A binder for this site on the ribosome hibernation promoting factor from Verrucomicrobiota had to match a chemically mixed surface. Acidic and basic side chains lay among nonpolar ones along exposed strands, flanked by loops and a stretch of helix. Covering such a surface strips water from polar groups as well as from carbon, and those groups then need new partners.

The target sequence was: MPNNSSPSAADRLIVRGIHLELTDALRTAVTDKTARLFRHEEHIVRLRIDLEHDKTQDVNHRFLAKAQIEIRGPDLIASVASDDAYKCIDLVVDKLDGLLRKRHSHHKEKVHHPRGVELTDEIPKVS

The starting design, an 82-residue minibinder with two helices joined by a loop, was: NEEARRRRKRLIEREYEETRRQFRRIRNALWELDFQVAELPQPGPYRGFRREARRRISRAMEELQDFRFEVEDIFLDLLALD

This is the structural model for those sequences.
Amino acid sequence: MPNNSSPSAADRLIVRGIHLELTDALRTAVTDKTARLFRHEEHIVRLRIDLEHDKTQDVNHRFLAKAQIEIRGPDLIASVASDDAYKCIDLVVDKLDGLLRKRHSHHKEKVHHPRGVELTDEIPKVS
Amino acid sequence: NEEARRRRKRLIEREYEETRRQFRRIRNALWELDFQVAELPQPGPYRGFRREARRRISRAMEELQDFRFEVEDIFLDLLALD
């Protein structure tokens, strides 16, 4: 049974097209290719993906995917460009997955070495 | 004392959650602004404005993300103090 307090992965995925028709095949591809992100990070609140076709760009930049993951921590954003819309989805999902892993690693490192904090008021360092 | 320390941590947690909500609000506004600019006709009379505005919006999103990570690190450090 689905959890009534947590929307399904399909309800958390928002896809929009810009100068590009979102066919059923393309919507299915986005749903299928993003599913592992939701499996790997259950705390994703929403995933937004804007897919764009810009024929004024060279062939390798004619399709753009821009994605935002909303999670309980800071939101994560990625963008990629490609000569193919389906390839853009693959690339942006890979980049999002990498950002999720990097976020986890940064939290561990930053807890031990606070960035840029100058302790001028005698807060003791964690040893 | 222990009560004062617990009260301080709860205050820090509340401020962190509010700050995170404000970053999300700004991010979502920039995202929607970019979408509106991207929808401008192509080709058309707005081509130069469209390109420059989207570049500036993209840079603003990158700067916001970097700043958010710095703020998050500060809050996490504060919460780790005993």
């Amino acid at each position: 049974m689905p959890n009534n307090s947590s929307p399904s992965a399909a309800d958390r995925l928002i896809v929009r097209g810009i100068h590009l028709e979102l066919t059923d095949a393309l919507r299915t591809a986005v749903t299928d290719k993003t599913a592992r992100l939701f499996r790997h990070e259950e705390h994703i609140v929403r995933l937004r993906i804007d897919l764009e076709h810009d024929k004024t760009q060279d062939v390798n930049h004619r399709f753009l995917a821009k994605a935002q993951i909303e999670i309980r921590g800071p939101d994560l954003i990625a963008s990629v460009a490609s000569d193919d819309a389906y390839k853009c989805i693959d690339l942006v999902v890979d980049k999002l997955d990498g950002l999720l892993r990097k976020r986890h690693s940064h939290h561990k490192e930053k807890v031990h070495h606070p960035r840029g904090v100058e302790l001028t008021d005698e807060i003791p360092k964690v040893s | 004392n222990e009560e004062a320390r617990r009260r301080r941590k709860r205050l820090i947690e509340r401020e962190y959650e509010e700050t995170r909500r404000q970053f999300r609000r700004i991010r979502n506004a920039l995202w929607e602004l970019d979408f509106q600019v991207a929808e401008l006709p192509q080709p058309g009379p707005y081509r130069g404005f469209r390109r420059e505005a989207r570049r500036r919006i993209s840079r603003a999103m990158e700067e916001l993300q970097d700043f958010r990570f710095e703020v998050e690190d500060i809050f996490l450090d504060l919460l780790a103090l005993d």

Every structure and binding outcome described here was computed, and nothing was measured experimentally. Each trial made one or more swaps in the binder and was compared with the running best.

The first trial, R68A, was predicted to strengthen binding. The arginine, on the second helix, had rested against target P74, and alanine preserved that contact. A methyl group was probably enough to meet the proline ring, without the cost of confining a long, charged side chain. The swap was carried forward.

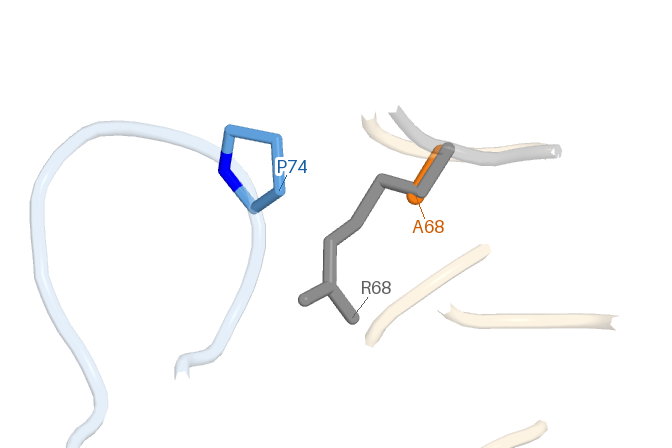
R68A beside target P74, with the old binder overlaid on the new pose, the old side chain gray, the new one orange and the target residue blue. These views use one predicted model apiece and draw its polar contacts as dashes; some don't hold up in repeat predictions, and the text doesn't count them.

With A38H, predicted affinity fell sharply. On the first helix, alanine had lain against target I18 and made a backbone hydrogen bond to target H19. Histidine touched both and also reached target E52, but binder L40 and Q42 lost their hydrogen bonds to target H19 and D54, and binder R50 lost its salt bridge to target E52. The larger ring apparently displaced the neighbouring binder loop, and alanine was retained.

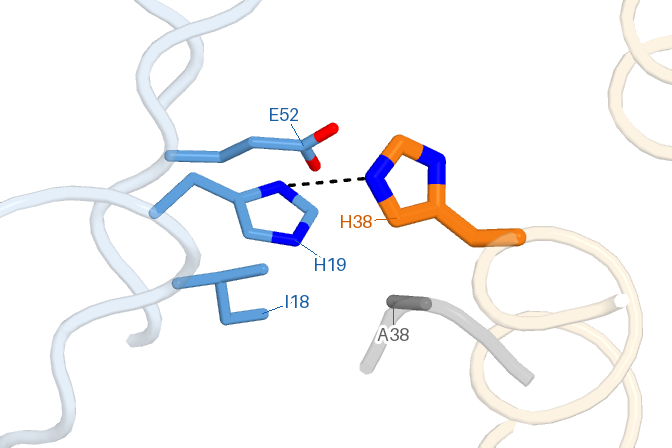
A38H with target I18, H19 and E52.

Q42L, in the binder's connecting loop, was expected to hurt. Glutamine had hydrogen bonded to target D54, whereas leucine found no lasting partner. The backbone bonds from binder A38 and L40 to target H19 also disappeared, as did the salt bridge from binder R50 to target E52. In this version of the binder, the loop's placement seemed to depend on glutamine, which stayed.

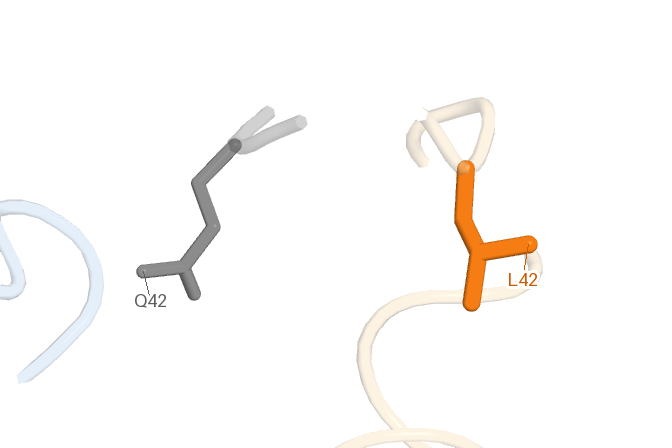
Q42L, with the old binder overlaid on the new pose and no target residue near enough to draw.

R25S left predicted affinity about the same. Neither residue at this first-helix position engaged the target consistently, which probably explained the indifference. The swap was not kept.

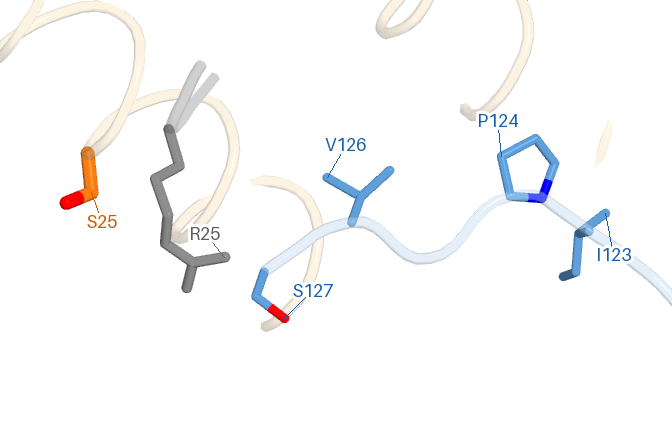
R25S with target I123, P124, V126 and S127.

R20F, also on the first helix, was expected to help. Arginine had lain against target R72 and G73, while phenylalanine covered target G73 and P74. Nearby, binder Y16 gained contact with target R72 and G73, and binder E17 with target R72. An aromatic ring suits a glycine-proline surface, and removing a positive charge near the target arginine may have let the helix settle closer. This design became the running best.

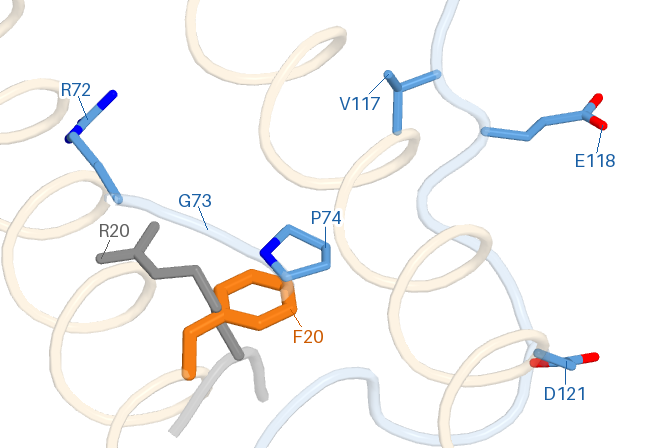
R20F with target R72, G73, P74, V117, E118 and D121.

A68R, which restored the starting residue, was predicted to weaken binding. Arginine still touched target P74 and even added a salt bridge to target D75, although binder Q42 lost contact with target H19. In agreement with the first trial, this suggested that the ion pair did not repay the cost of accommodating arginine. Alanine remained.

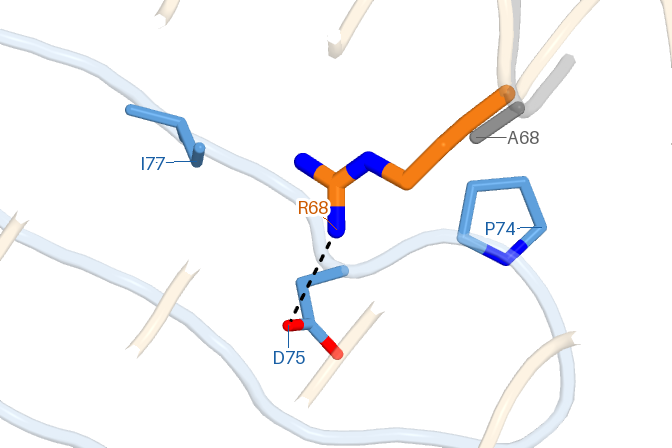
A68R with target P74, D75 and I77.

When E13N, R27Y and P43D were made together, predicted affinity rose. On the first helix, asparagine hydrogen bonded to target R72, which glutamate had only grazed. Tyrosine kept arginine's contacts with target Q68 and I77 but gave up those with target D75, including a salt bridge. In the loop, aspartate paired with target K55, where proline had had no regular partner.

Binder Q42 also shifted, exchanging its hydrogen bond to target D54 for bonds to the backbone of target H53 and K55, while binder R47 left target T56 and binder R54 moved away from the like charge of target K66. Better polar pairing plausibly contributed, but no single swap could be credited. All three were carried forward.

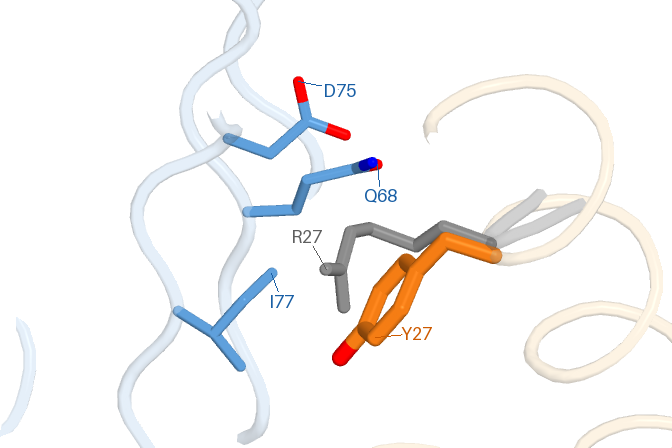
R27Y with target Q68, D75 and I77.

The combination of Y27L, E72D and L76E was expected neither to help nor to hurt. Leucine at position 27 kept target Q68 but touched target D75 in place of I77. On the second helix, the shorter aspartate stayed against target P74 and lost a hydrogen bond to target H107, while glutamate only brushed target K110, where leucine had rested. Smaller rearrangements, including binder W31 reaching target I77, may have offset the losses. None of these swaps was adopted.

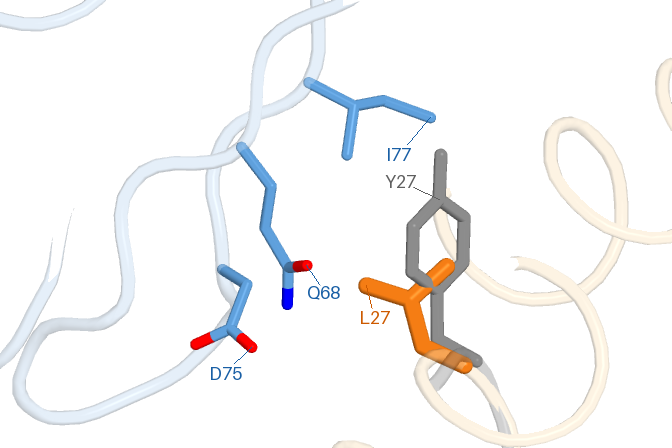
Y27L with target Q68, D75 and I77.

Predicted binding was essentially unchanged by L78N. Neither side chain at this second-helix position held on to the target, and a new contact between binder D77 and target K110 brought no evident benefit. The running best stood.

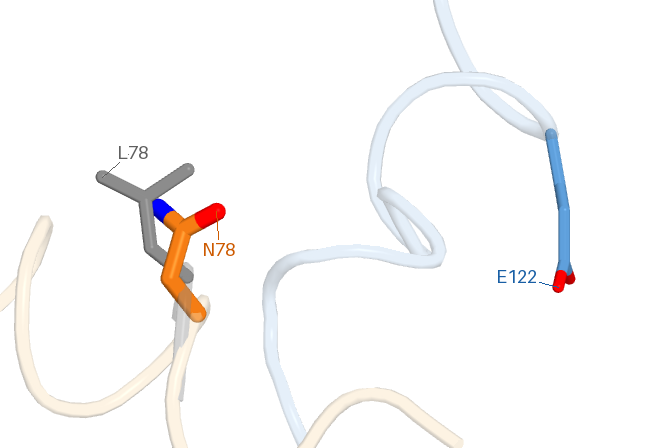
L78N with target E122.

E62Q likewise had no clear effect on predicted affinity. It removed a charge from the second helix at a position where neither residue had a stable target partner, and it was set aside.

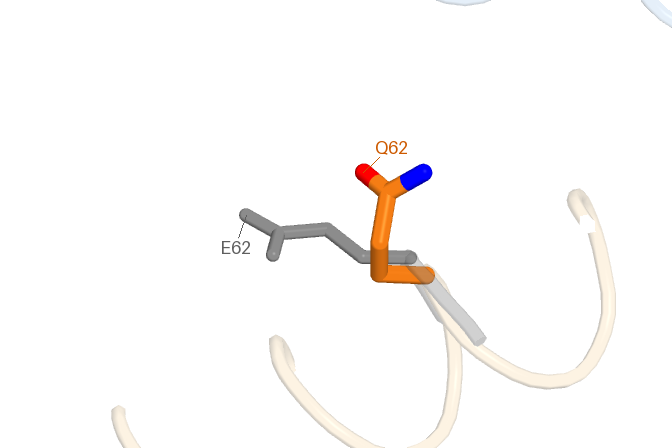
E62Q, with no target residue close enough to be shown.

After F69Y, predicted affinity held level. Phenylalanine on the second helix had touched target P74 and L76, whereas tyrosine touched only the proline. The contact with target L76 thus appeared dispensable, though phenylalanine stayed in the running best.

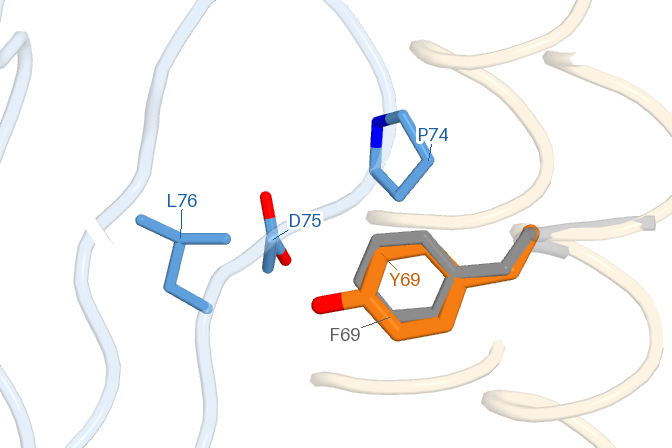
F69Y with target P74, D75 and L76.

Q65E was predicted to be roughly neutral. Glutamate kept this second-helix position against target I77 but lost the hydrogen bond to the backbone of target D75, consistent with its lack of an amide donor. The contacts did not explain why the loss was tolerated. Glutamine was retained.

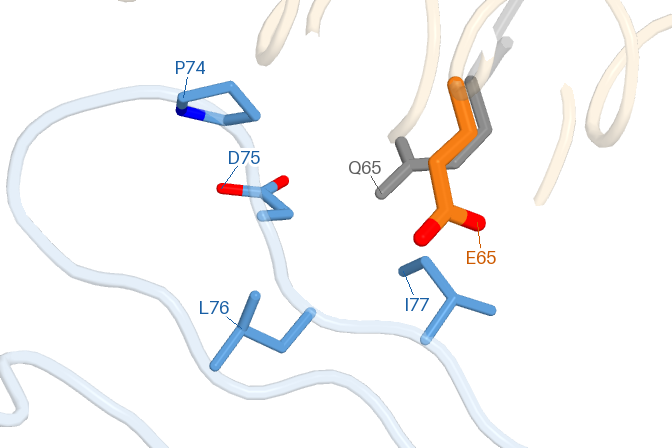
Q65E with target P74, D75, L76 and I77.

Together, E17D, Q42L and F69E made little difference to predicted binding. Aspartate preserved glutamate's salt bridge to target R72, while the new glutamate at position 69 merely skimmed target P74 and lost target L76. Leucine gave up the bonds to the backbone of target H53 and K55, and binder D43 lost its salt bridge to target K55. Unlike in the earlier Q42L trial, however, leucine lay against target H19 and D54. The loop may have become less dependent on glutamine in this altered sequence, although the accompanying swaps prevented a clean comparison. The set was not kept.

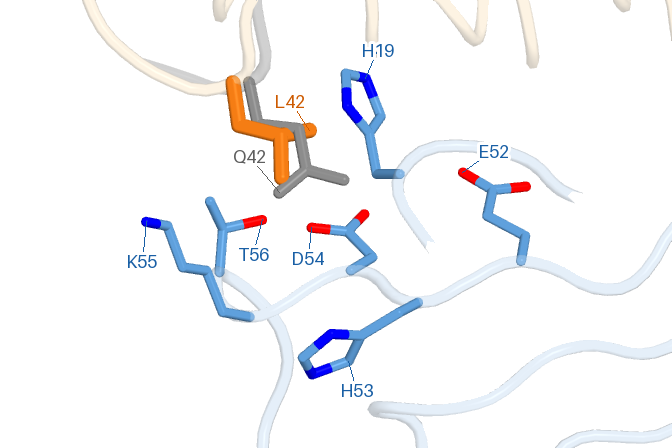
Q42L with target H19, E52, H53, D54, K55 and T56.

L81N, near the binder's C terminus, was predicted neither to strengthen nor to weaken binding. Where leucine had lacked a steady partner, asparagine touched target P114 and hydrogen bonded to the backbone of target R115. Such a peripheral bond may do little more than replace one to water, and the swap was dropped.

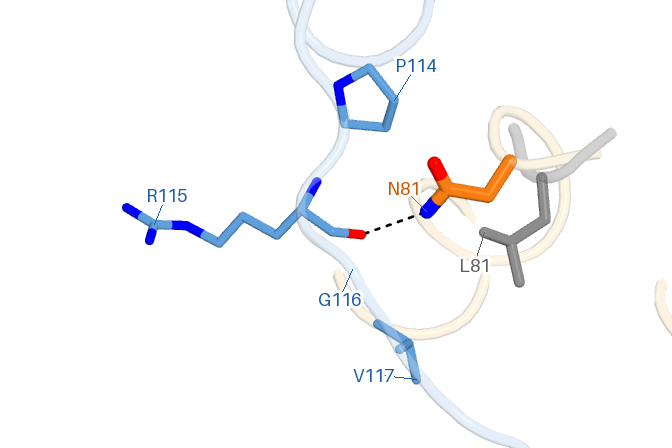
L81N with target P114, R115, G116 and V117, the old binder overlaid on the new pose.

With M61E, predicted affinity stayed about where it was. Methionine on the second helix had scarcely reached target K66, and glutamate formed a salt bridge with it. Because binder D34 already paired with that lysine, another acid perhaps had little to add. Methionine stayed.

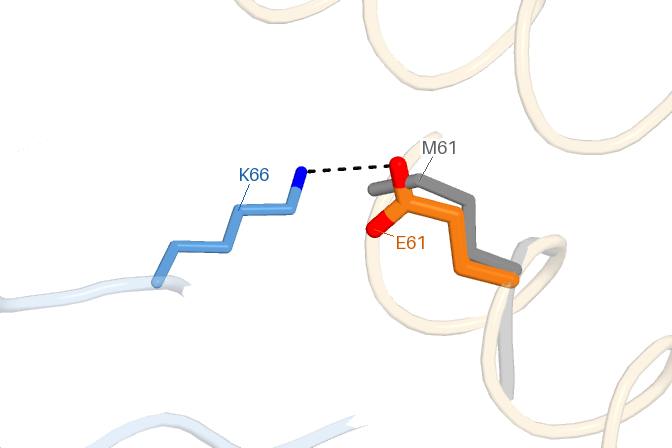
M61E with target K66.

Q42F was expected to leave binding much as it was. Phenylalanine kept glutamine's contacts with target H19, D54 and K55 and added target T56, but the hydrogen bonds to the target backbone were lost, along with the salt bridge from binder D43 to target K55. Broader packing may have compensated for those polar interactions. The running best was unchanged.

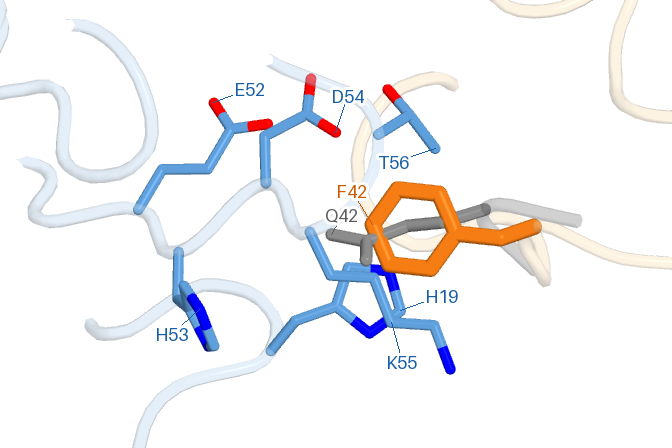
Q42F with target H19, E52, H53, D54, K55 and T56.

The best design overall carried E13N, R20F, R27Y, P43D and R68A. Its predicted binding was far stronger than that of the start, and its interface was modelled with confidence.

Its sequence was: NEEARRRRKRLINREYEETFRQFRRIYNALWELDFQVAELPQDGPYRGFRREARRRISRAMEELQDFAFEVEDIFLDLLALD

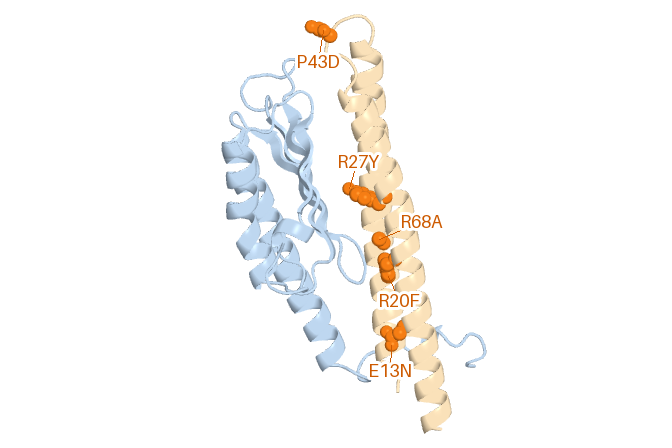
The whole final complex, with the target pale blue, the binder pale orange and the side chains that differ from the start as orange spheres.

Overall, the predictions favored nonpolar side chains around target G73 and P74: an aromatic ring at binder position 20 and a small residue at 68, each in preference to arginine. Across the target's strands, binder W31 lay over target D50 and K66 to Q68, and binder F35 over target R16 and I18. Around them, binder R24 paired with target D75, binder E32 with target R16, binder D34 with target K66, and binder R50 and R54 with target E52. These residues formed much of the modelled interface, but were never varied.

The predictions also favored, as a group, an amide at binder position 13 facing target R72, tyrosine at 27 against target Q68 and I77, and an acid at 43 facing target K55. They preferred alanine to the bulkier histidine at binder position 38, where the backbone met target H19. Glutamine was the most dependable choice at 42, with nonpolar replacements tolerated only in the later sequence. Extra salt bridges or peripheral hydrogen bonds brought no automatic predicted gain, and the changes to avoid were those that put arginine beside target P74 or loosened the binder loop's backbone bonds to target H19.